Researcher: The target is the ferric uptake regulation protein from Pseudomonadota: MSTTNAPTQATSPLDEIKNSGLKATGPRLKILEIFQKSQERHLSAEDVYRLLIQQESDVGLATVYRVLTQFEQAGLLRRSNFNNDKAIYELELGQHHDHLVCLDCGHVEEFFDPNIEKIQSNIATTKGYHLVDHALSLYGHCSKPDCCNKK

The starting minibinder is: PKVLRFEVEPGRFRLDDGKEYWRVTFIVSEYLTDEELERKVREEFNVEEDETVEIRVIERNPSEVKAYVRIN

Backbone model:
Amino acid sequence: MSTTNAPTQATSPLDEIKNSGLKATGPRLKILEIFQKSQERHLSAEDVYRLLIQQESDVGLATVYRVLTQFEQAGLLRRSNFNNDKAIYELELGQHHDHLVCLDCGHVEEFFDPNIEKIQSNIATTKGYHLVDHALSLYGHCSKPDCCNKK
Amino acid sequence: PKVLRFEVEPGRFRLDDGKEYWRVTFIVSEYLTDEELERKVREEFNVEEDETVEIRVIERNPSEVKAYVRIN
């Protein structure tokens, strides 16, 4: 039983795609690599497409939509919709987290707090439910200098 | 024989067969055969040779074709 997890990278995009049951095509490798290396963890299809164009890739938008759907279905990505906006994707890491959304710039920050989890479970139990899942998104205005200077 | 623009709507649409399709529009300068429609779909979606393409044409005008597309 290992006490130390992988120090840097989990697995290569090639290995992750093959382990999911998908063929490792050029577009799939490029798109998964974008998610693995991006500073921003929450990307729309249009964000992925823009990043591919910046890399001078010839991957079209229809291909992006299809690959993101395939990755979601294969469990490599998780899809979310925040504030009734377009779909946002992130790597599926198997860890639950909640989201904090900046209403000014749209930045999405992950968080997890065990006390919030306990409160939610207690509410469900008190009302006669066995809680099986939740989705918590907090919406506000961030105080970060590099995020909100324009507002 | 030329497709001037290819558009795909985000998300998929569930049709009467219970299956999910992409909805697409081909903006065209001339008539496209079914084979030409499939060839364009394969290019735009990066469809592999061992995958099949199902196209259901919704509307065909001299300047555009609207269709549902499913890839397996």
């Amino acid at each position: 039983m290992s006490t130390t997890n992988a120090p840097t990278q989990a697995t290569s995009p090639l290995d992750e795609i093959k382990n999911s049951g998908l063929k490792a095509t050029g577009p799939r490798l490029k798109i998964l690599e974008i998610f693995q290396k991006s500073q921003e963890r929450h990307l729309s299809a249009e964000d992925v497409y823009r990043l591919l164009i910046q890399q001078e890739s010839d991957v079209g938008l229809a291909t992006v939509y299809r690959v993101l759907t395939q990755f979601e279905q294969a469990g490599l990505l998780r899809r979310s919709n925040f504030n009734n906006d377009k779909a946002i994707y992130e790597l599926e890491l198997g860890q639950h987290h909640d989201h904090l959304v900046c209403l000014d710039c749209g930045h999405v920050e992950e968080f997890f707090d065990p006390n919030i989890e306990k409160i939610q479970s207690n509410i469900a139990t008190t009302k006669g439910y066995h809680l099986v899942d939740h989705a918590l998104s907090l919406y506000g205005h961030c105080s970060k200098p590099d995020c909100c200077n324009k507002k | 024989p030329k497709v001037l623009r290819f558009e795909v709507e985000p998300g998929r649409f569930r049709l009467d067969d219970g299956k999910e399709y992409w909805r697409v529009t081909f903006i065209v300068s001339e008539y496209l055969t079914d084979e030409e429609l499939e060839r364009k779909v394969r290019e735009e979606f990066n469809v592999e040779e061992d995958e099949t393409v199902e196209i259901r044409v919704i509307e065909r005008n001299p300047s555009e074709v609207k269709a549902y597309v499913r890839i397996n």

Modeller: Every structure and outcome here is computed by a prediction model, not measured in an assay.

Researcher: What happens with asparagine in place of Glu44, in the binder's first helix?

Modeller: The mutant scores level with the starting design, which remains the baseline. It loses a backbone-to-backbone hydrogen bond with the target's Thr63 but keeps another bond to that residue, while binder Phe6 settles against target Ala62. Glutamate's charge appears dispensable here.

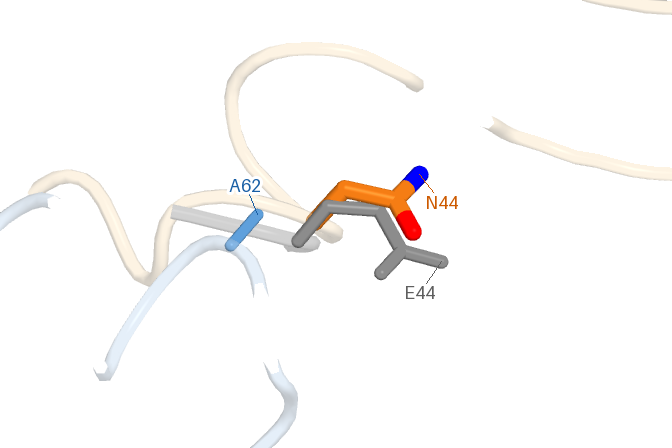
Asparagine in place of Glu44 near target Ala62, with the old side chain gray, the new one orange and target residues blue. These views use one predicted model apiece and draw its polar contacts as dashes; the text counts only contacts that most of the models share.

Researcher: And alanine in place of Val47, in the following loop?

Modeller: Predicted stability is essentially unchanged, so valine stays. Both side chains only graze the target's Arg66, and although binder Trp22 stops packing against that arginine, there is no evident cost.

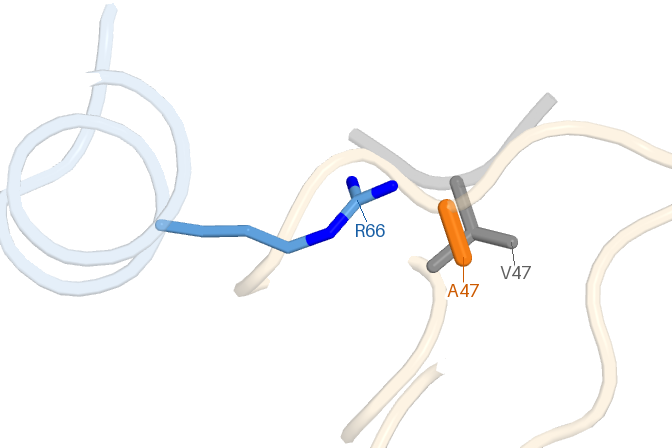
Alanine in place of Val47, beside target Arg66.

Researcher: What about leucine in place of Arg12, in another binder loop?

Modeller: That swap is predicted to stabilize the complex and joins the baseline. Arginine brushed the target's Thr69 and Gln73, and leucine brushes only Thr69, so the contacts don't explain the gain. Shedding a positive charge may help on a face that carries the target's Arg66.

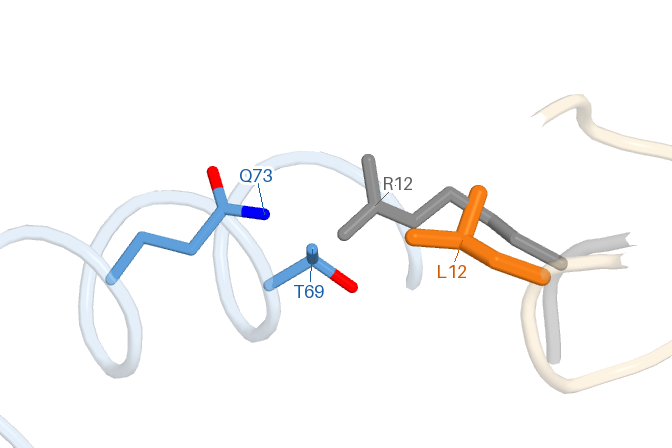
Leucine in place of Arg12, with target Thr69 and Gln73.

Researcher: How does leucine in place of Phe45, in the first helix, fare?

Modeller: It scores far below the baseline, with no reliable binding arrangement. Phenylalanine lay against the target's Ala62 and Arg66 and made a backbone hydrogen bond with Arg66. Leucine is also hydrophobic, but probably cannot replace the ring's broad, flat surface.

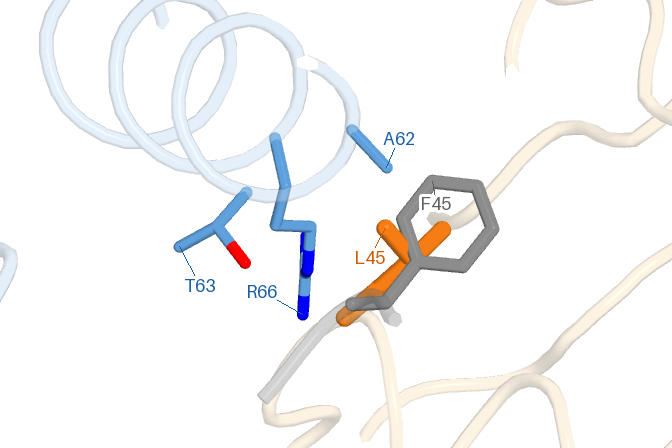
Leucine in place of Phe45, with target Ala62, Thr63 and Arg66.

Researcher: Take alanine in place of Trp22, on the binder's third strand.

Modeller: This is expected to be a much weaker binder, and its placement becomes uncertain. Tryptophan spanned Tyr65, Arg66 and Thr69 on the target's helix. A methyl group presumably leaves most of that patch uncovered.

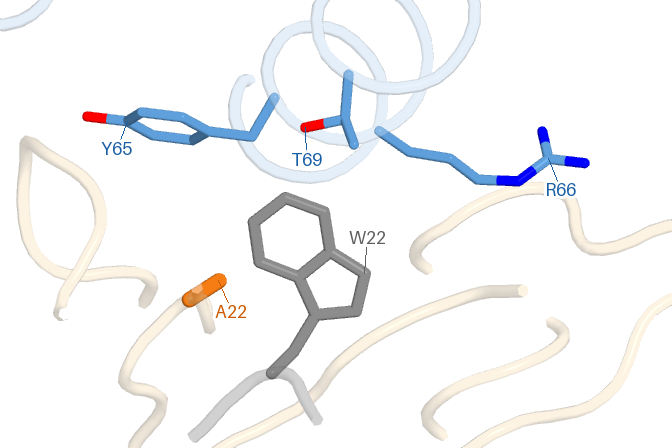
Alanine in place of Trp22, with target Tyr65, Arg66 and Thr69.

Researcher: What does tyrosine in place of Phe45 do?

Modeller: It is predicted to destabilize the complex severely, leaving no convincing docked structure. The only addition is a hydroxyl, which suggests that the ring's site against target Ala62 and Arg66 lacks either room or a partner for a polar tip.

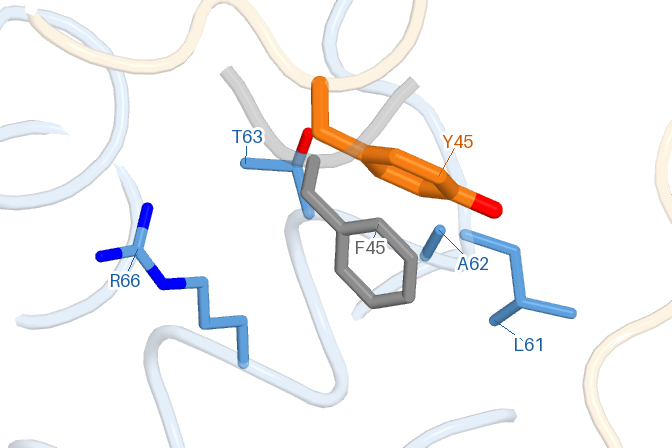
Tyrosine in place of Phe45, laid onto the earlier design's pose, with target Leu61, Ala62, Thr63 and Arg66.

Researcher: And alanine in place of Glu51, in a binder loop?

Modeller: The mutant scores well below the baseline and cannot be placed with confidence. Glutamate formed a salt bridge with the target's Arg66, which alanine cannot do. That negative charge likely balances an arginine otherwise flanked by the binder's hydrophobic side chains.

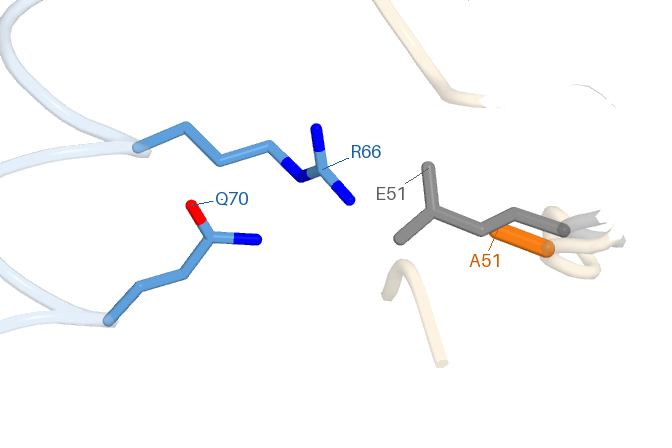
Alanine in place of Glu51, with target Arg66 and Gln70.

Researcher: What comes of proline in place of Val8, on the binder's first strand?

Modeller: A much stronger binder is expected, and this becomes the baseline, with Leu12 retained. Valine rested on the target's Ala62 and Tyr65; proline keeps both and reaches Leu61 too. Its compact ring seems to suit this hydrophobic patch, and may also stiffen the binder's backbone.

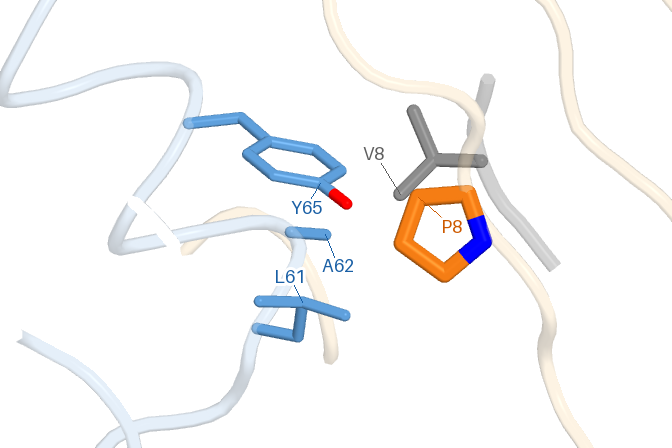
Proline in place of Val8, with target Leu61, Ala62 and Tyr65.

Researcher: With Pro8 present, how about tyrosine in place of Phe45?

Modeller: Again it scores far below the baseline. The binder shifts position, and the tyrosine only skims the target's Lys23 and Ala24, giving up phenylalanine's hold on Ala62 and Arg66. The hydroxyl seems unwelcome in either background, so Phe45 stays.

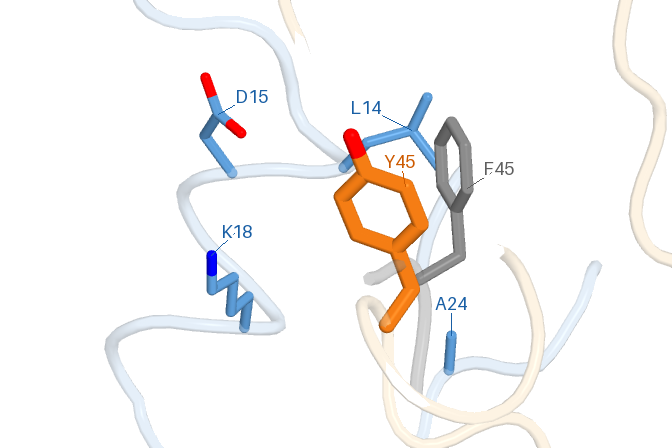
Tyrosine in place of Phe45, with the old binder laid onto the new pose, near target Leu14, Asp15, Lys18 and Ala24.

Researcher: What about serine in place of Asn46, just past the binder's first helix?

Modeller: This scores above the baseline and is carried forward. Asparagine already packed against the target's Thr63 and made a backbone hydrogen bond with it. Serine preserves both and adds another hydrogen bond, plausibly because its short side chain holds a hydroxyl at a suitable distance.

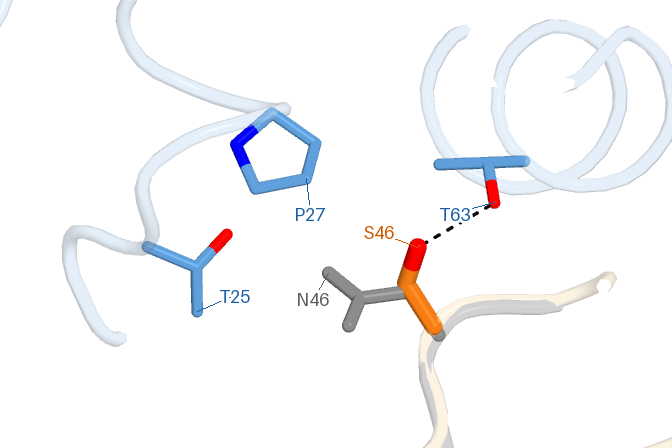
Serine in place of Asn46, with target Thr25, Pro27 and Thr63.

Researcher: And asparagine in place of Trp22?

Modeller: The prediction is a heavily destabilized complex with no dependable arrangement. Like alanine, this smaller side chain probably cannot cover the target's Tyr65, Arg66 and Thr69, and a polar amide offers no apparent substitute for the indole ring.

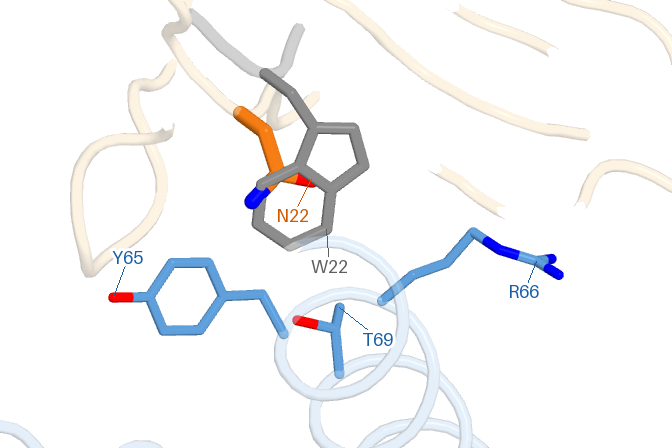
Asparagine in place of Trp22, with target Tyr65, Arg66 and Thr69.

Researcher: How does tyrosine in place of Val47 turn out?

Modeller: It is expected to be a far weaker binder, so valine stays. The contacts don't show why: tyrosine still just grazes the target's Arg66, and binder Phe45 even gains a backbone hydrogen bond to target Thr63. Since alanine was tolerated, the extra bulk may strain this loop.

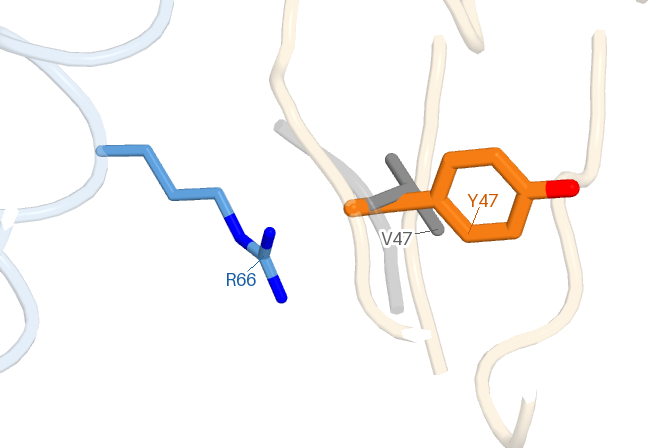
Tyrosine in place of Val47, beside target Arg66.

Researcher: Consider tryptophan in place of Tyr68, on the binder's fifth strand.

Modeller: It scores about the same, and the baseline stands. Neither residue makes lasting contact with the target, so the larger ring has nothing obvious to add.

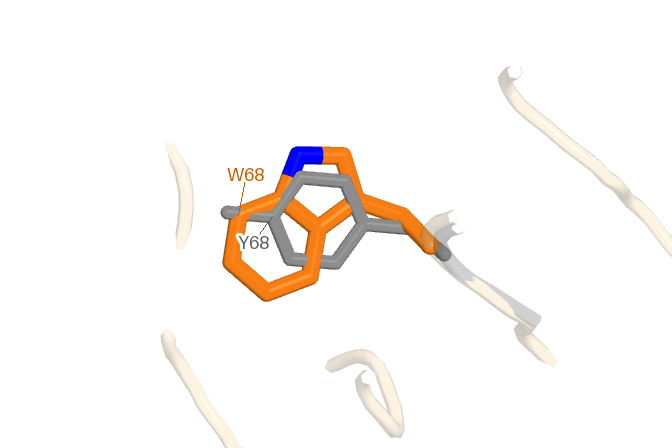
Tryptophan in place of Tyr68, with no target residue close enough to draw.

Researcher: What of tyrosine in place of Glu9, in the loop after the binder's first strand?

Modeller: Predicted stability hardly moves, so glutamate stays. Both make only glancing contact with the target's Tyr65. Being near an aromatic residue does not ensure that a new ring will stack on it.

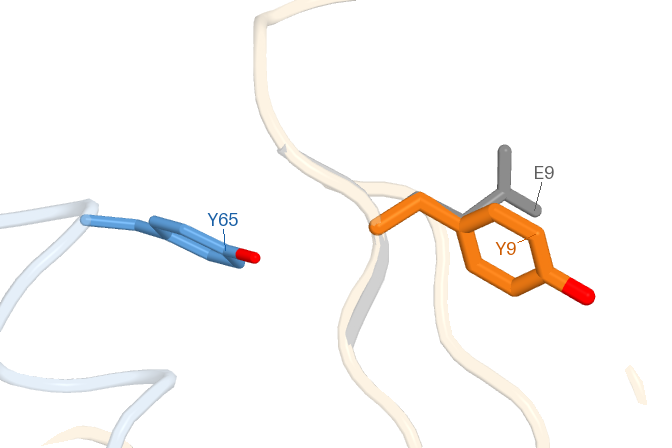
Tyrosine in place of Glu9, beside target Tyr65.

Researcher: And tyrosine in place of Ser46?

Modeller: The mutant ties with the baseline, which keeps serine. Tyrosine loses the hydrogen bonds to the target's Thr63 but still packs there, extends onto Thr25 and Pro27, and makes a backbone hydrogen bond with Arg66. The wider contact apparently offsets the loss.

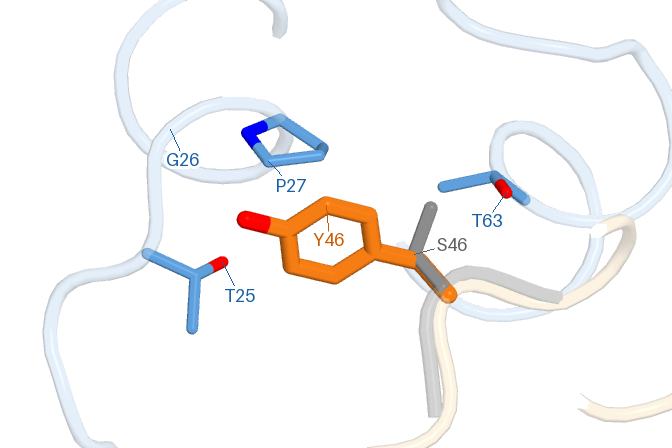
Tyrosine in place of Ser46, with target Thr25, Gly26, Pro27 and Thr63.

Researcher: What does tryptophan in place of Glu9 give?

Modeller: Binding is expected to be much the same, so the swap is left out. Tryptophan also stays at the fringe of the target's Tyr65, suggesting that this position contributes little, whether charged or aromatic.

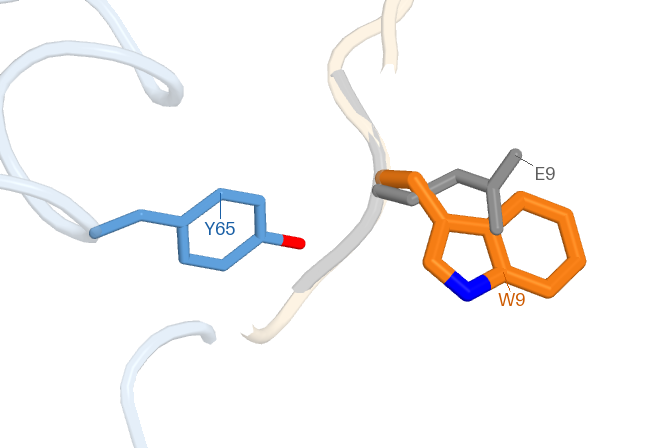
Tryptophan in place of Glu9, beside target Tyr65.

Researcher: Which design is best overall?

Modeller: The one combining Pro8, Leu12 and Ser46, which scores far above the start and has a confidently predicted interface: PKVLRFEPEPGLFRLDDGKEYWRVTFIVSEYLTDEELERKVREEFSVEEDETVEIRVIERNPSEVKAYVRIN

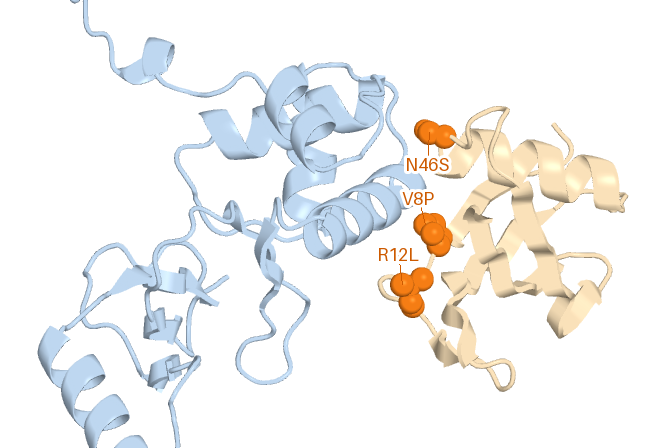
The final complex, with the target pale blue, the binder pale orange and side chains that differ from the start as orange spheres.

Researcher: So what does this target want from a binder?

Modeller: The predictions favor close coverage of the target's helical stretch from Leu61 to Thr69, especially Arg66. Three binder residues surround that arginine and tolerated none of the swaps tried: Trp22 with its broad ring, Phe45 with its nonpolar one, and Glu51 with its negative charge.

They also favor a compact proline at binder position 8, against target Leu61, Ala62 and Tyr65, and leucine over arginine at 12. At 46, serine hydrogen-bonds to target Thr63, though tyrosine does comparably through wider packing. Binder Glu44 bonds to Thr63 as well, but asparagine can stand in.

Binder Pro10 on target Tyr65, binder Ile71 on target Arg66, and a salt bridge from binder Asp50 to target Lys23 complete the modelled interface, though no swap tests them.

The predictions argue against shrinking Trp22, putting leucine or tyrosine at 45, removing the acid at 51, or placing a bulky ring at 47. Larger aromatics at 9 and 68 bring no predicted benefit.